# Nanobody substitutions against a Hymenobacter STAS/SEC14 domain protein

The site on this target, a STAS/SEC14 domain-containing protein from Hymenobacter, mixes two kinds of chemistry. Aromatic and aliphatic side chains lie among charged and amide groups on a helical face, next to a strand and a loop. A binder has to cover the nonpolar surface without leaving the polar groups cut off from both water and hydrogen-bond partners. All structures and binding outcomes here are computed, not measured.

Target sequence: MRTFAAPDFLSLAHRSDLDFLVARWLRPVSGEETRWGYQLILEAAQQCRCPYWLLDGRRRQPADADTTRWGLEEFFPQLAGKMGRPICMSQLLSPDYQQLTEELPAFQAADHDPNRTYQMRRFNDETRAVQWLQQAQAGK

Starting nanobody: EVQLVESGGGLVQPGRSLTLSCAASGFDISLFNMGWYRQAPGKQRELVAAIGSDWTLYADSVKGRFTISRDNAKNSIYLQMNSLRPEDTALYYCAAVSAALNGSYWGQGTQVTVSS

Predicted complex (target, then binder):
Amino acid sequence: MRTFAAPDFLSLAHRSDLDFLVARWLRPVSGEETRWGYQLILEAAQQCRCPYWLLDGRRRQPADADTTRWGLEEFFPQLAGKMGRPICMSQLLSPDYQQLTEELPAFQAADHDPNRTYQMRRFNDETRAVQWLQQAQAGK
Amino acid sequence: EVQLVESGGGLVQPGRSLTLSCAASGFDISLFNMGWYRQAPGKQRELVAAIGSDWTLYADSVKGRFTISRDNAKNSIYLQMNSLRPEDTALYYCAAVSAALNGSYWGQGTQVTVSS
């Protein structure tokens, strides 16, 4: 397991046994901390050349609308280009945050975009989040 | 020895401007993401601005008033703070983080006080 330096709101590690980049958000964060955290996640992923991300956001509050739009419309679409391959992201969210993603138009538009160059699934349970990511490694 | 040293803080009246500087020694800031945090007494520390190789970001409370910049030749970052308000009163400190170099460094801070 290789750890990466990160601010106090984020834990970053590459689990070499699973070949996952594991990012854990350690407290509620602002929109600007969210943006900085994602930039750091990308940097760590590039260093370990890992396209399989486990993103544990169970301690986060839902991001504001502008930060959400930034992620869905600007940050995630650029990842395949920056990594040289498609990225697979398993997100752990609180139940309330996951329900919100099912209701908001921005998330629905991104989830149904046929041109999307990344995969993302959302879970409330870490075992299921890990299993989905392992299935992506094995078949996809 | 790695150091981040902030300077440029002080007492100013509302509506005035200040420029903070953060000089780094012992490492090359061009390989780091750099940021400014602030903490007022009794409040949580908050990220004010950050800058990477091809991006910048700002807290909503300072957007349009503050500008972060980087001068790699001087191994320094700056925070231009315009239209200062009493709520900008805080200890301001810079941080450097690089996942690639596995480095995380913090300065000791410089005090900014905005009062009439």

Residues are numbered sequentially along each chain, not by an antibody scheme. Each mutant is compared with the parent, meaning the best design up to that point.

## A99->P

Binder A99, in CDR3, rests against target F4 on the strand and E43 and A44 on the helix. With proline in its place, predicted affinity rises sharply, and the mutant becomes the parent.

P99 keeps those contacts and also reaches target L12 and L40. Nearby, binder V97 gains contact with target A6, and binder A100 with target E43. The compact ring probably fills a nonpolar recess between strand and helix, and it may also stiffen the loop.

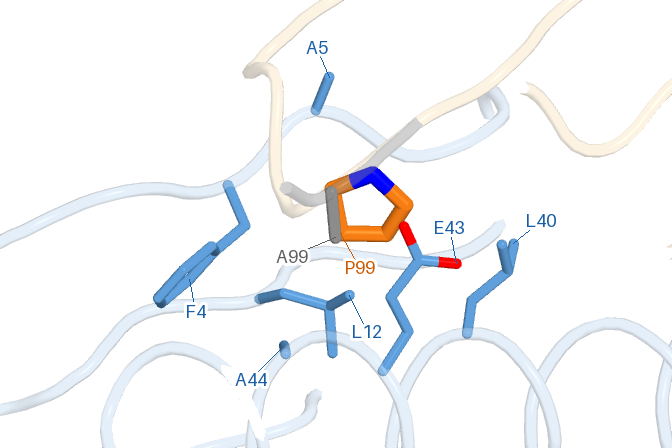
A99->P, with the old side chain in gray, the new one in orange, and target F4, A5, L12, L40, E43 and A44 in blue. Only one of the repeated predictions is pictured each time, with dashes for its possible hydrogen bonds; the text follows the consensus of the predictions, so the two can differ.

## L57->T and S98->N

In CDR2, binder L57 lies against target E32, R35 and W36, while S98 in CDR3 hydrogen-bonds to target E43. They become threonine and asparagine, respectively. Predicted affinity falls steeply, so the parent stays.

The mutant cannot be placed reliably on the target. Threonine offers less nonpolar surface than leucine, and asparagine may be too long to reproduce the serine's hydrogen bond, but the two effects cannot be separated here.

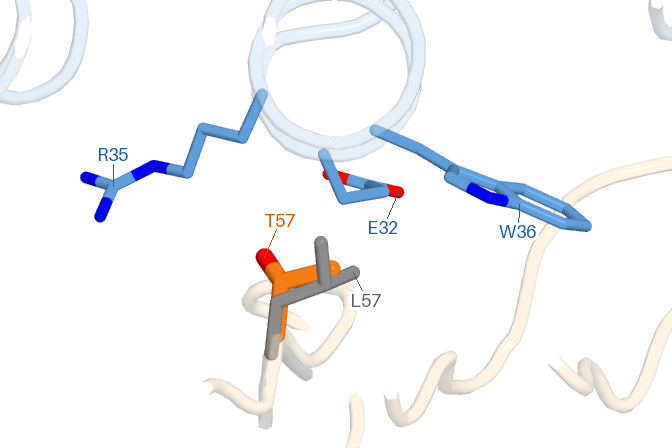
L57->T with target E32, R35 and W36.

## G35->L

Leucine replaces binder G35, a CDR1 residue that only grazes target W36. The result is a large fall in predicted affinity, and glycine is retained.

L35 does pack against W36, but the pose shifts. Binder N33 loses its packing with target W36 and L40, and binder A50 also parts from W36. The absence of a side chain at position 35 likely leaves room for the tryptophan to settle among several binder residues.

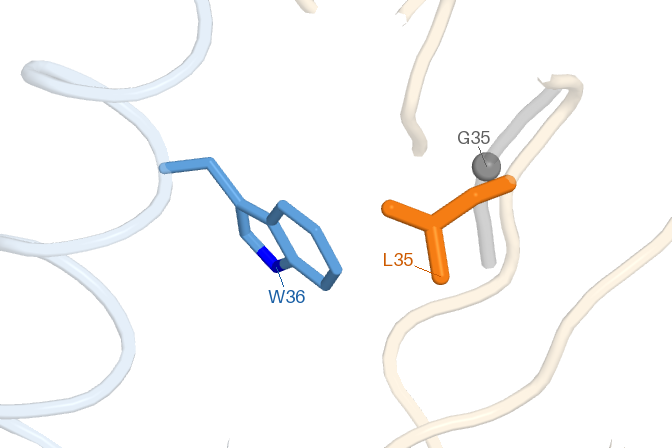
G35->L beside target W36.

## V97->P

Binder V97 in CDR3 spans two parts of the target, touching A6 and P7 in the loop and W36 and L40 on the helix. When it becomes proline, predicted affinity falls, and the parent keeps valine.

P97 touches only the target loop, at A5, A6 and P7. The shifted pose brings binder F32 against target A5 and adds hydrogen bonds from binder Y37 and W55 to target E33 and E43, respectively. However, binder D54 loses its salt bridge to target K82, and binder P99 leaves target F4 and L40. Valine's reach to the helix seems to help hold the wider interface in register.

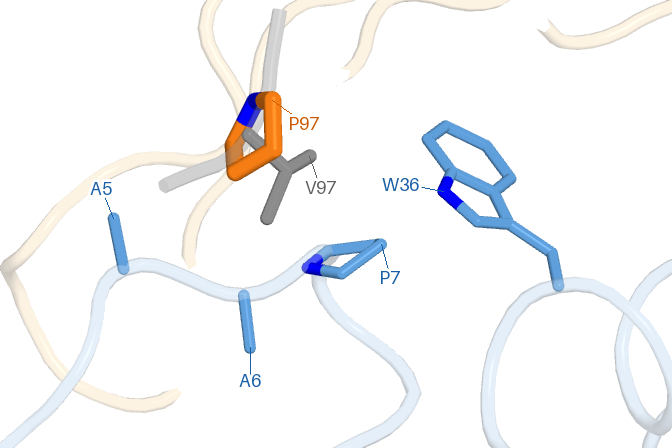
V97->P near target A5, A6, P7 and W36, with the parent superposed on the mutant's pose.

## L57->I and Y58->H

Isoleucine replaces binder L57, which contacts target E32, R35 and W36, and histidine replaces its CDR2 neighbour Y58, which brushes target E32. Predicted affinity rises, and both substitutions are carried forward.

I57 has the same partners as the leucine, H58 lightly touches target R35, and a salt bridge between binder R45 and target D8 disappears. These contacts do not explain the gain. The β-branched isoleucine may suit the local backbone, but neither substitution can be credited alone.

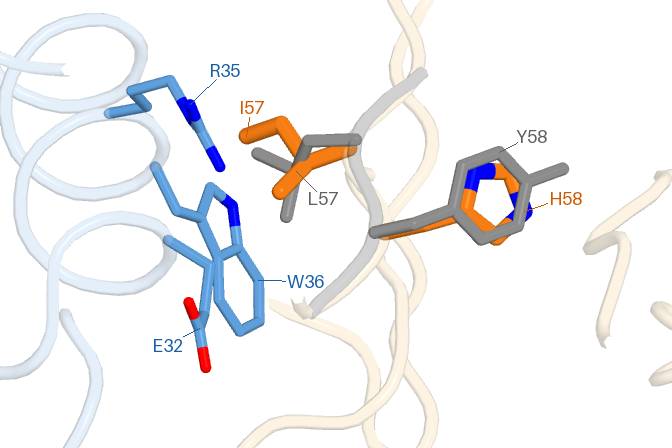
L57->I and Y58->H with target E32, R35 and W36.

## S98->H

This mutant exchanges binder S98, a hydrogen-bond partner of target E43, for histidine. Predicted affinity falls far below that of the parent, which remains in place.

No dependable bound arrangement emerges. Histidine can also form hydrogen bonds, but its ring probably needs more room, and a different geometry, than the short hydroxyl side chain does.

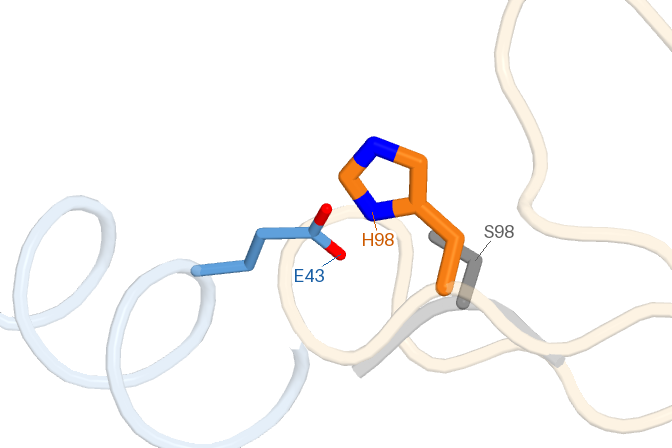
S98->H next to target E43.

## S98->E and N102->I

Both binder residues make hydrogen bonds from CDR3, S98 to target E43 and N102 to the backbone of target A5. With glutamate at 98 and isoleucine at 102, predicted affinity falls sharply, and neither is kept.

The modelled complex is too uncertain for contacts to be assigned. Glutamate would put a negative charge beside E43, and the isoleucine side chain cannot hydrogen-bond. Either change could account for the loss.

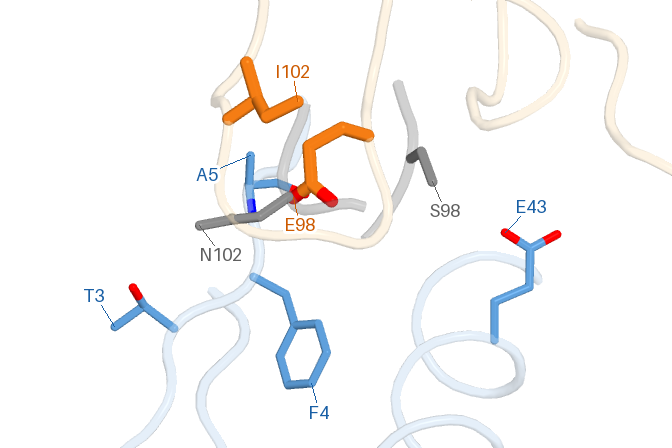
S98->E and N102->I with target T3, F4, A5 and E43.

## P99->R

Arginine takes the place of binder P99, which nestles among target F4, L12, L40, E43 and A44. A steep fall in predicted affinity follows, and proline stays.

The mutant has no well-defined pose. Although arginine could in principle pair with E43, the rest of this recess is nonpolar and is probably too tight for a long, charged side chain.

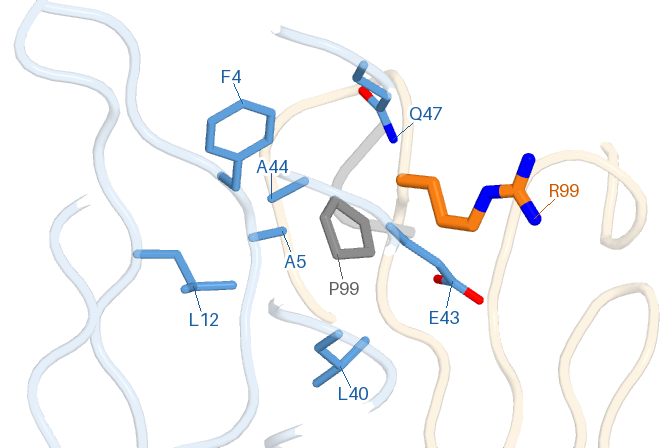
P99->R among target F4, L12, L40, E43, A44 and Q47.

## W55->K and P99->M

Binder W55 in CDR2 leans on target W36 and Q39, and binder P99 contacts target F4, L12, L40, E43 and A44. Changing them to lysine and methionine, respectively, makes predicted affinity fall by a wide margin. The parent is unchanged.

No trustworthy placement is found. Lysine gives up a broad aromatic surface, while methionine, though nonpolar, is longer and more flexible than proline. The pairing leaves open whether methionine alone would be tolerated.

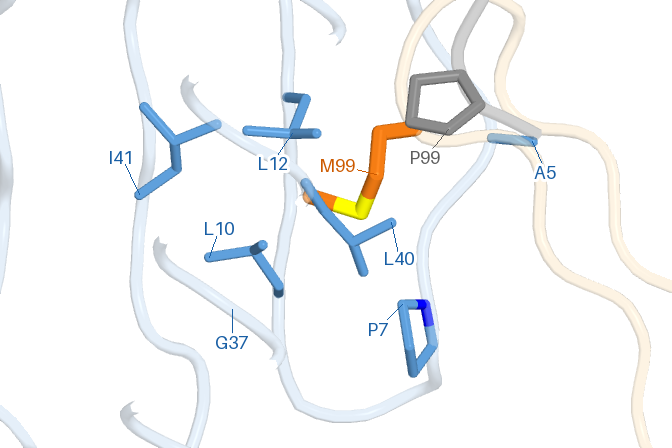
P99->M, with the mutant superposed on the parent's pose, near target A5, P7, L10, L12, G37, L40 and I41.

## N33->Y

In CDR1, binder N33 packs against target W36 and L40 and hydrogen-bonds to target E43. On substitution with tyrosine, predicted affinity falls greatly, and the mutant is set aside.

The nanobody adopts a different pose, in which Y33 meets target L104, A106 and F107, outside the original site. The likely reading is that the rigid ring does not fit where the small amide sits.

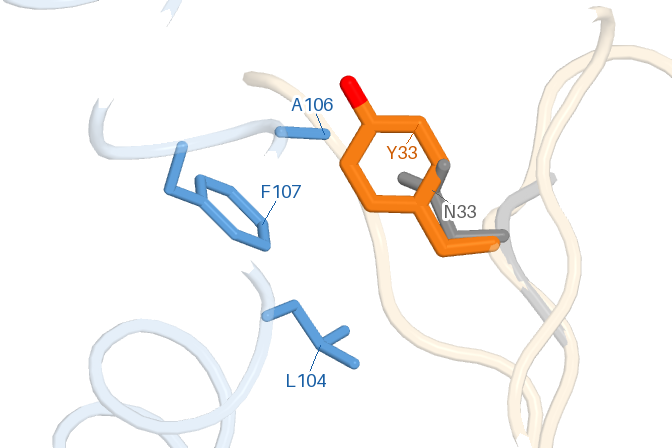
N33->Y near target L104, A106 and F107, with the parent superposed on the mutant's pose.

## P99->K

Here lysine replaces binder P99 in the recess formed by target F4, L12, L40, E43 and A44. Predicted affinity falls sharply, leaving the parent as it is.

As with arginine, the binder finds no reliable position. The two results suggest that a possible salt bridge to E43 does not repay the cost of fitting a long cationic side chain among nonpolar groups.

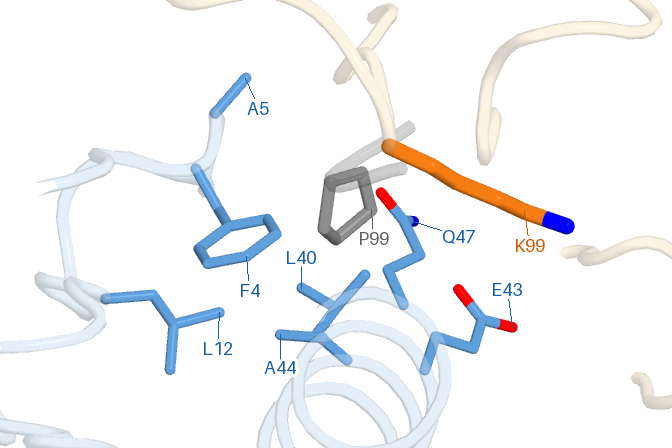
P99->K among target F4, L12, L40, E43, A44 and Q47.

## A59->N and S104->R

Binder A59 in CDR2 touches target E32, and binder S104 in CDR3 makes marginal contact with target A5 and A6. The first becomes asparagine and the second arginine. There is a large fall in predicted affinity, and both are dropped.

Neither new side chain holds a consistent contact with the target. The pose shifts, and binder P99 loses target L12. Extra bulk at either position may disturb how the nanobody sits, though the contacts do not show which is responsible.

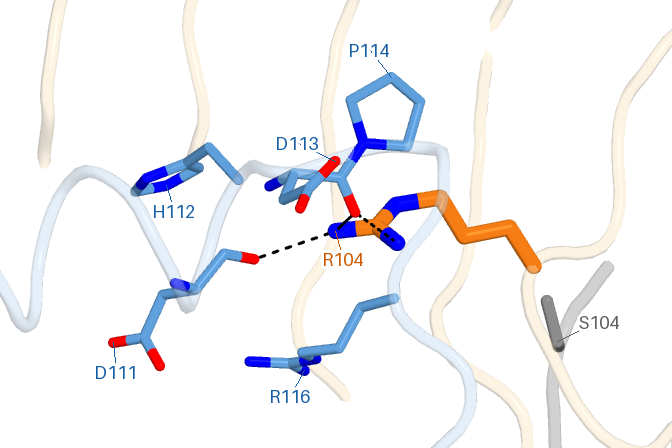
S104->R with target D111, H112, D113, P114 and R116, the parent being superposed on the mutant's pose.

## N33->Q

Glutamine lengthens binder N33 by one methylene group. The asparagine lies against target W36 and L40 and shares a hydrogen bond with target E43. Predicted affinity rises, making this mutant the parent.

Q33 preserves those interactions, adds packing against target Q39, and forms further hydrogen bonds to W36 and the Q39 backbone. The extra reach apparently lets the amide satisfy more of the helix's polar groups, while the side chain stays slim and flexible enough to fit.

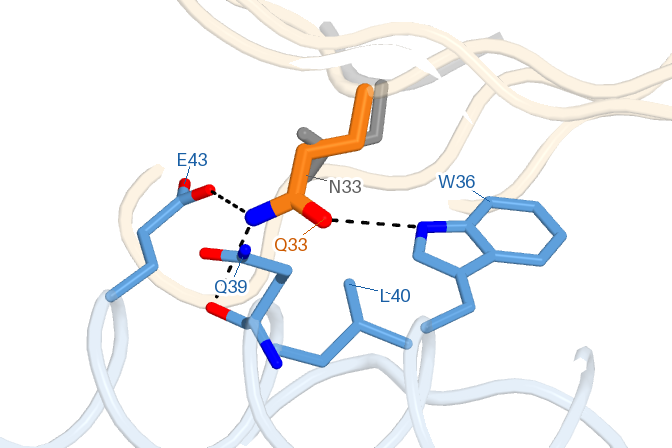
N33->Q with target W36, Q39, L40 and E43.

## L31->H and P99->A

Histidine replaces binder L31, a CDR1 residue that skims target E43. Binder P99, in contact with target F4, L12, L40, E43 and A44, returns to alanine. Predicted affinity is essentially unchanged, and the parent is retained.

H31 also only skims E43. A99 loses L12 and L40 but makes a backbone hydrogen bond to E43. Binder V97 gains target A5, and binder A100 loses its packing against E43. Given proline's large advantage in the starting design, the new contacts or H31 may compensate, or proline may matter less alongside Q33, I57 and H58.

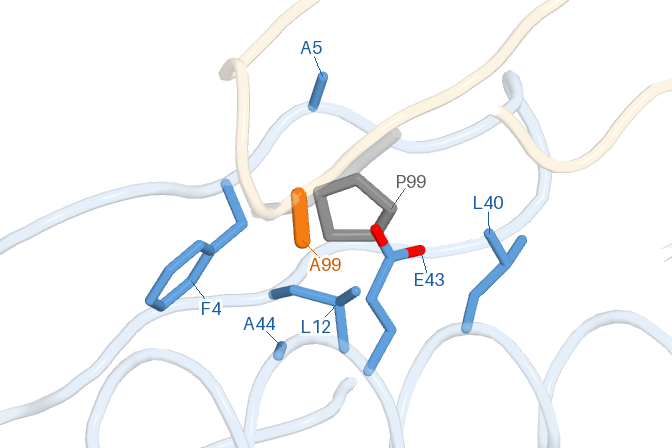
P99->A with target F4, A5, L12, L40, E43 and A44.

## Q33->W

Binder Q33 packs along target W36, Q39 and L40, with hydrogen bonds to W36, E43 and the Q39 backbone. With tryptophan here, predicted affinity falls steeply, so glutamine stays.

No convincing pose is obtained. Like tyrosine, tryptophan is probably too bulky for the position, and it cannot reproduce the amide's combination of donor and acceptor.

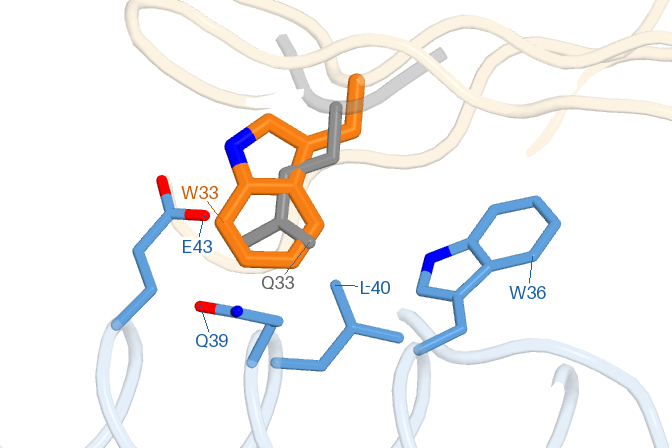
Q33->W beside target W36, Q39, L40 and E43.

## V97->W and S98->Y

Tryptophan replaces binder V97, which touches target A6, P7, W36 and L40, and tyrosine replaces binder S98, which hydrogen-bonds to target E43. Predicted affinity falls a long way, and the parent stands.

The mutant's position on the target is unresolved. Adjacent aromatic rings likely overcrowd a stretch of CDR3 that lies close to the target, although the share due to each is unknown.

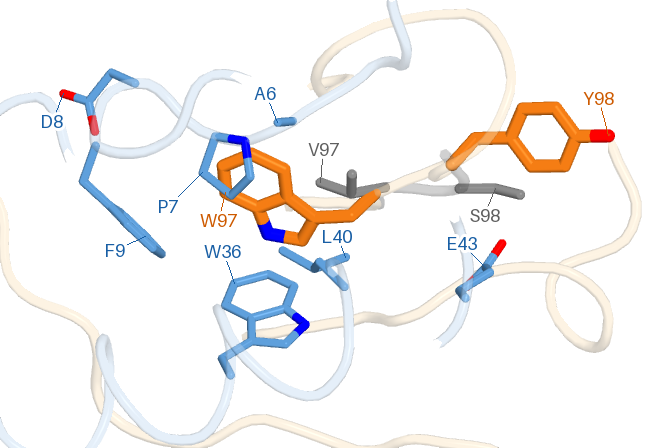
V97->W and S98->Y, with the mutant superposed on the parent's pose, near target A6, P7, D8, F9, W36, L40 and E43.

## N33->Q, L57->I, Y58->H and A99->P together

The best design of the series carries these four substitutions. Its predicted affinity is far above that of the starting nanobody, and its interface is modelled with confidence.

Final sequence: EVQLVESGGGLVQPGRSLTLSCAASGFDISLFQMGWYRQAPGKQRELVAAIGSDWTIHADSVKGRFTISRDNAKNSIYLQMNSLRPEDTALYYCAAVSPALNGSYWGQGTQVTVSS

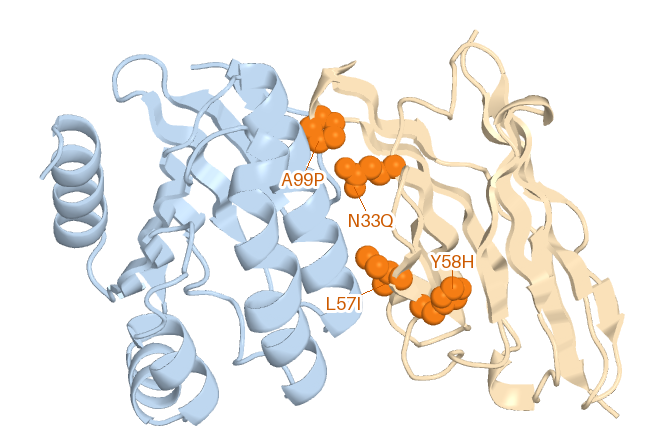
The whole final complex, with the target in pale blue, the binder in pale orange, and side chains that differ from the start as orange spheres.

## What the target wants from a binder

The predictions favor a binder that surrounds target W36 without crowding it. Binder Q33, Y37, L47, A50, W55, I57 and V97 all pack against it, and glycine at 35 appears to leave it room. At position 33 they favor an amide, with glutamine ahead of asparagine. In CDR2, I57 and H58 are favored as a pair, and D54 supplies a salt bridge to target K82, though its contribution is not tested directly.

In CDR3 the predictions favor compact side chains. Valine at 97 links the target's loop and helix, serine at 98 hydrogen-bonds to target E43, and proline at 99 fits among target F4, L12 and L40. Alanine at 99 does about as well in one later background that includes H31. Binder N102 adds a hydrogen bond to the backbone of target A5.

The substitutions to avoid, on these predictions, are aromatic rings at binder position 33, leucine at 35, proline at 97, histidine at 98 and long cationic side chains at 99. Other replacements for S98, lysine at 55, and added bulk at 59, 97 and 104 also fare poorly, but they appear only in double mutants, so the evidence against each is weaker.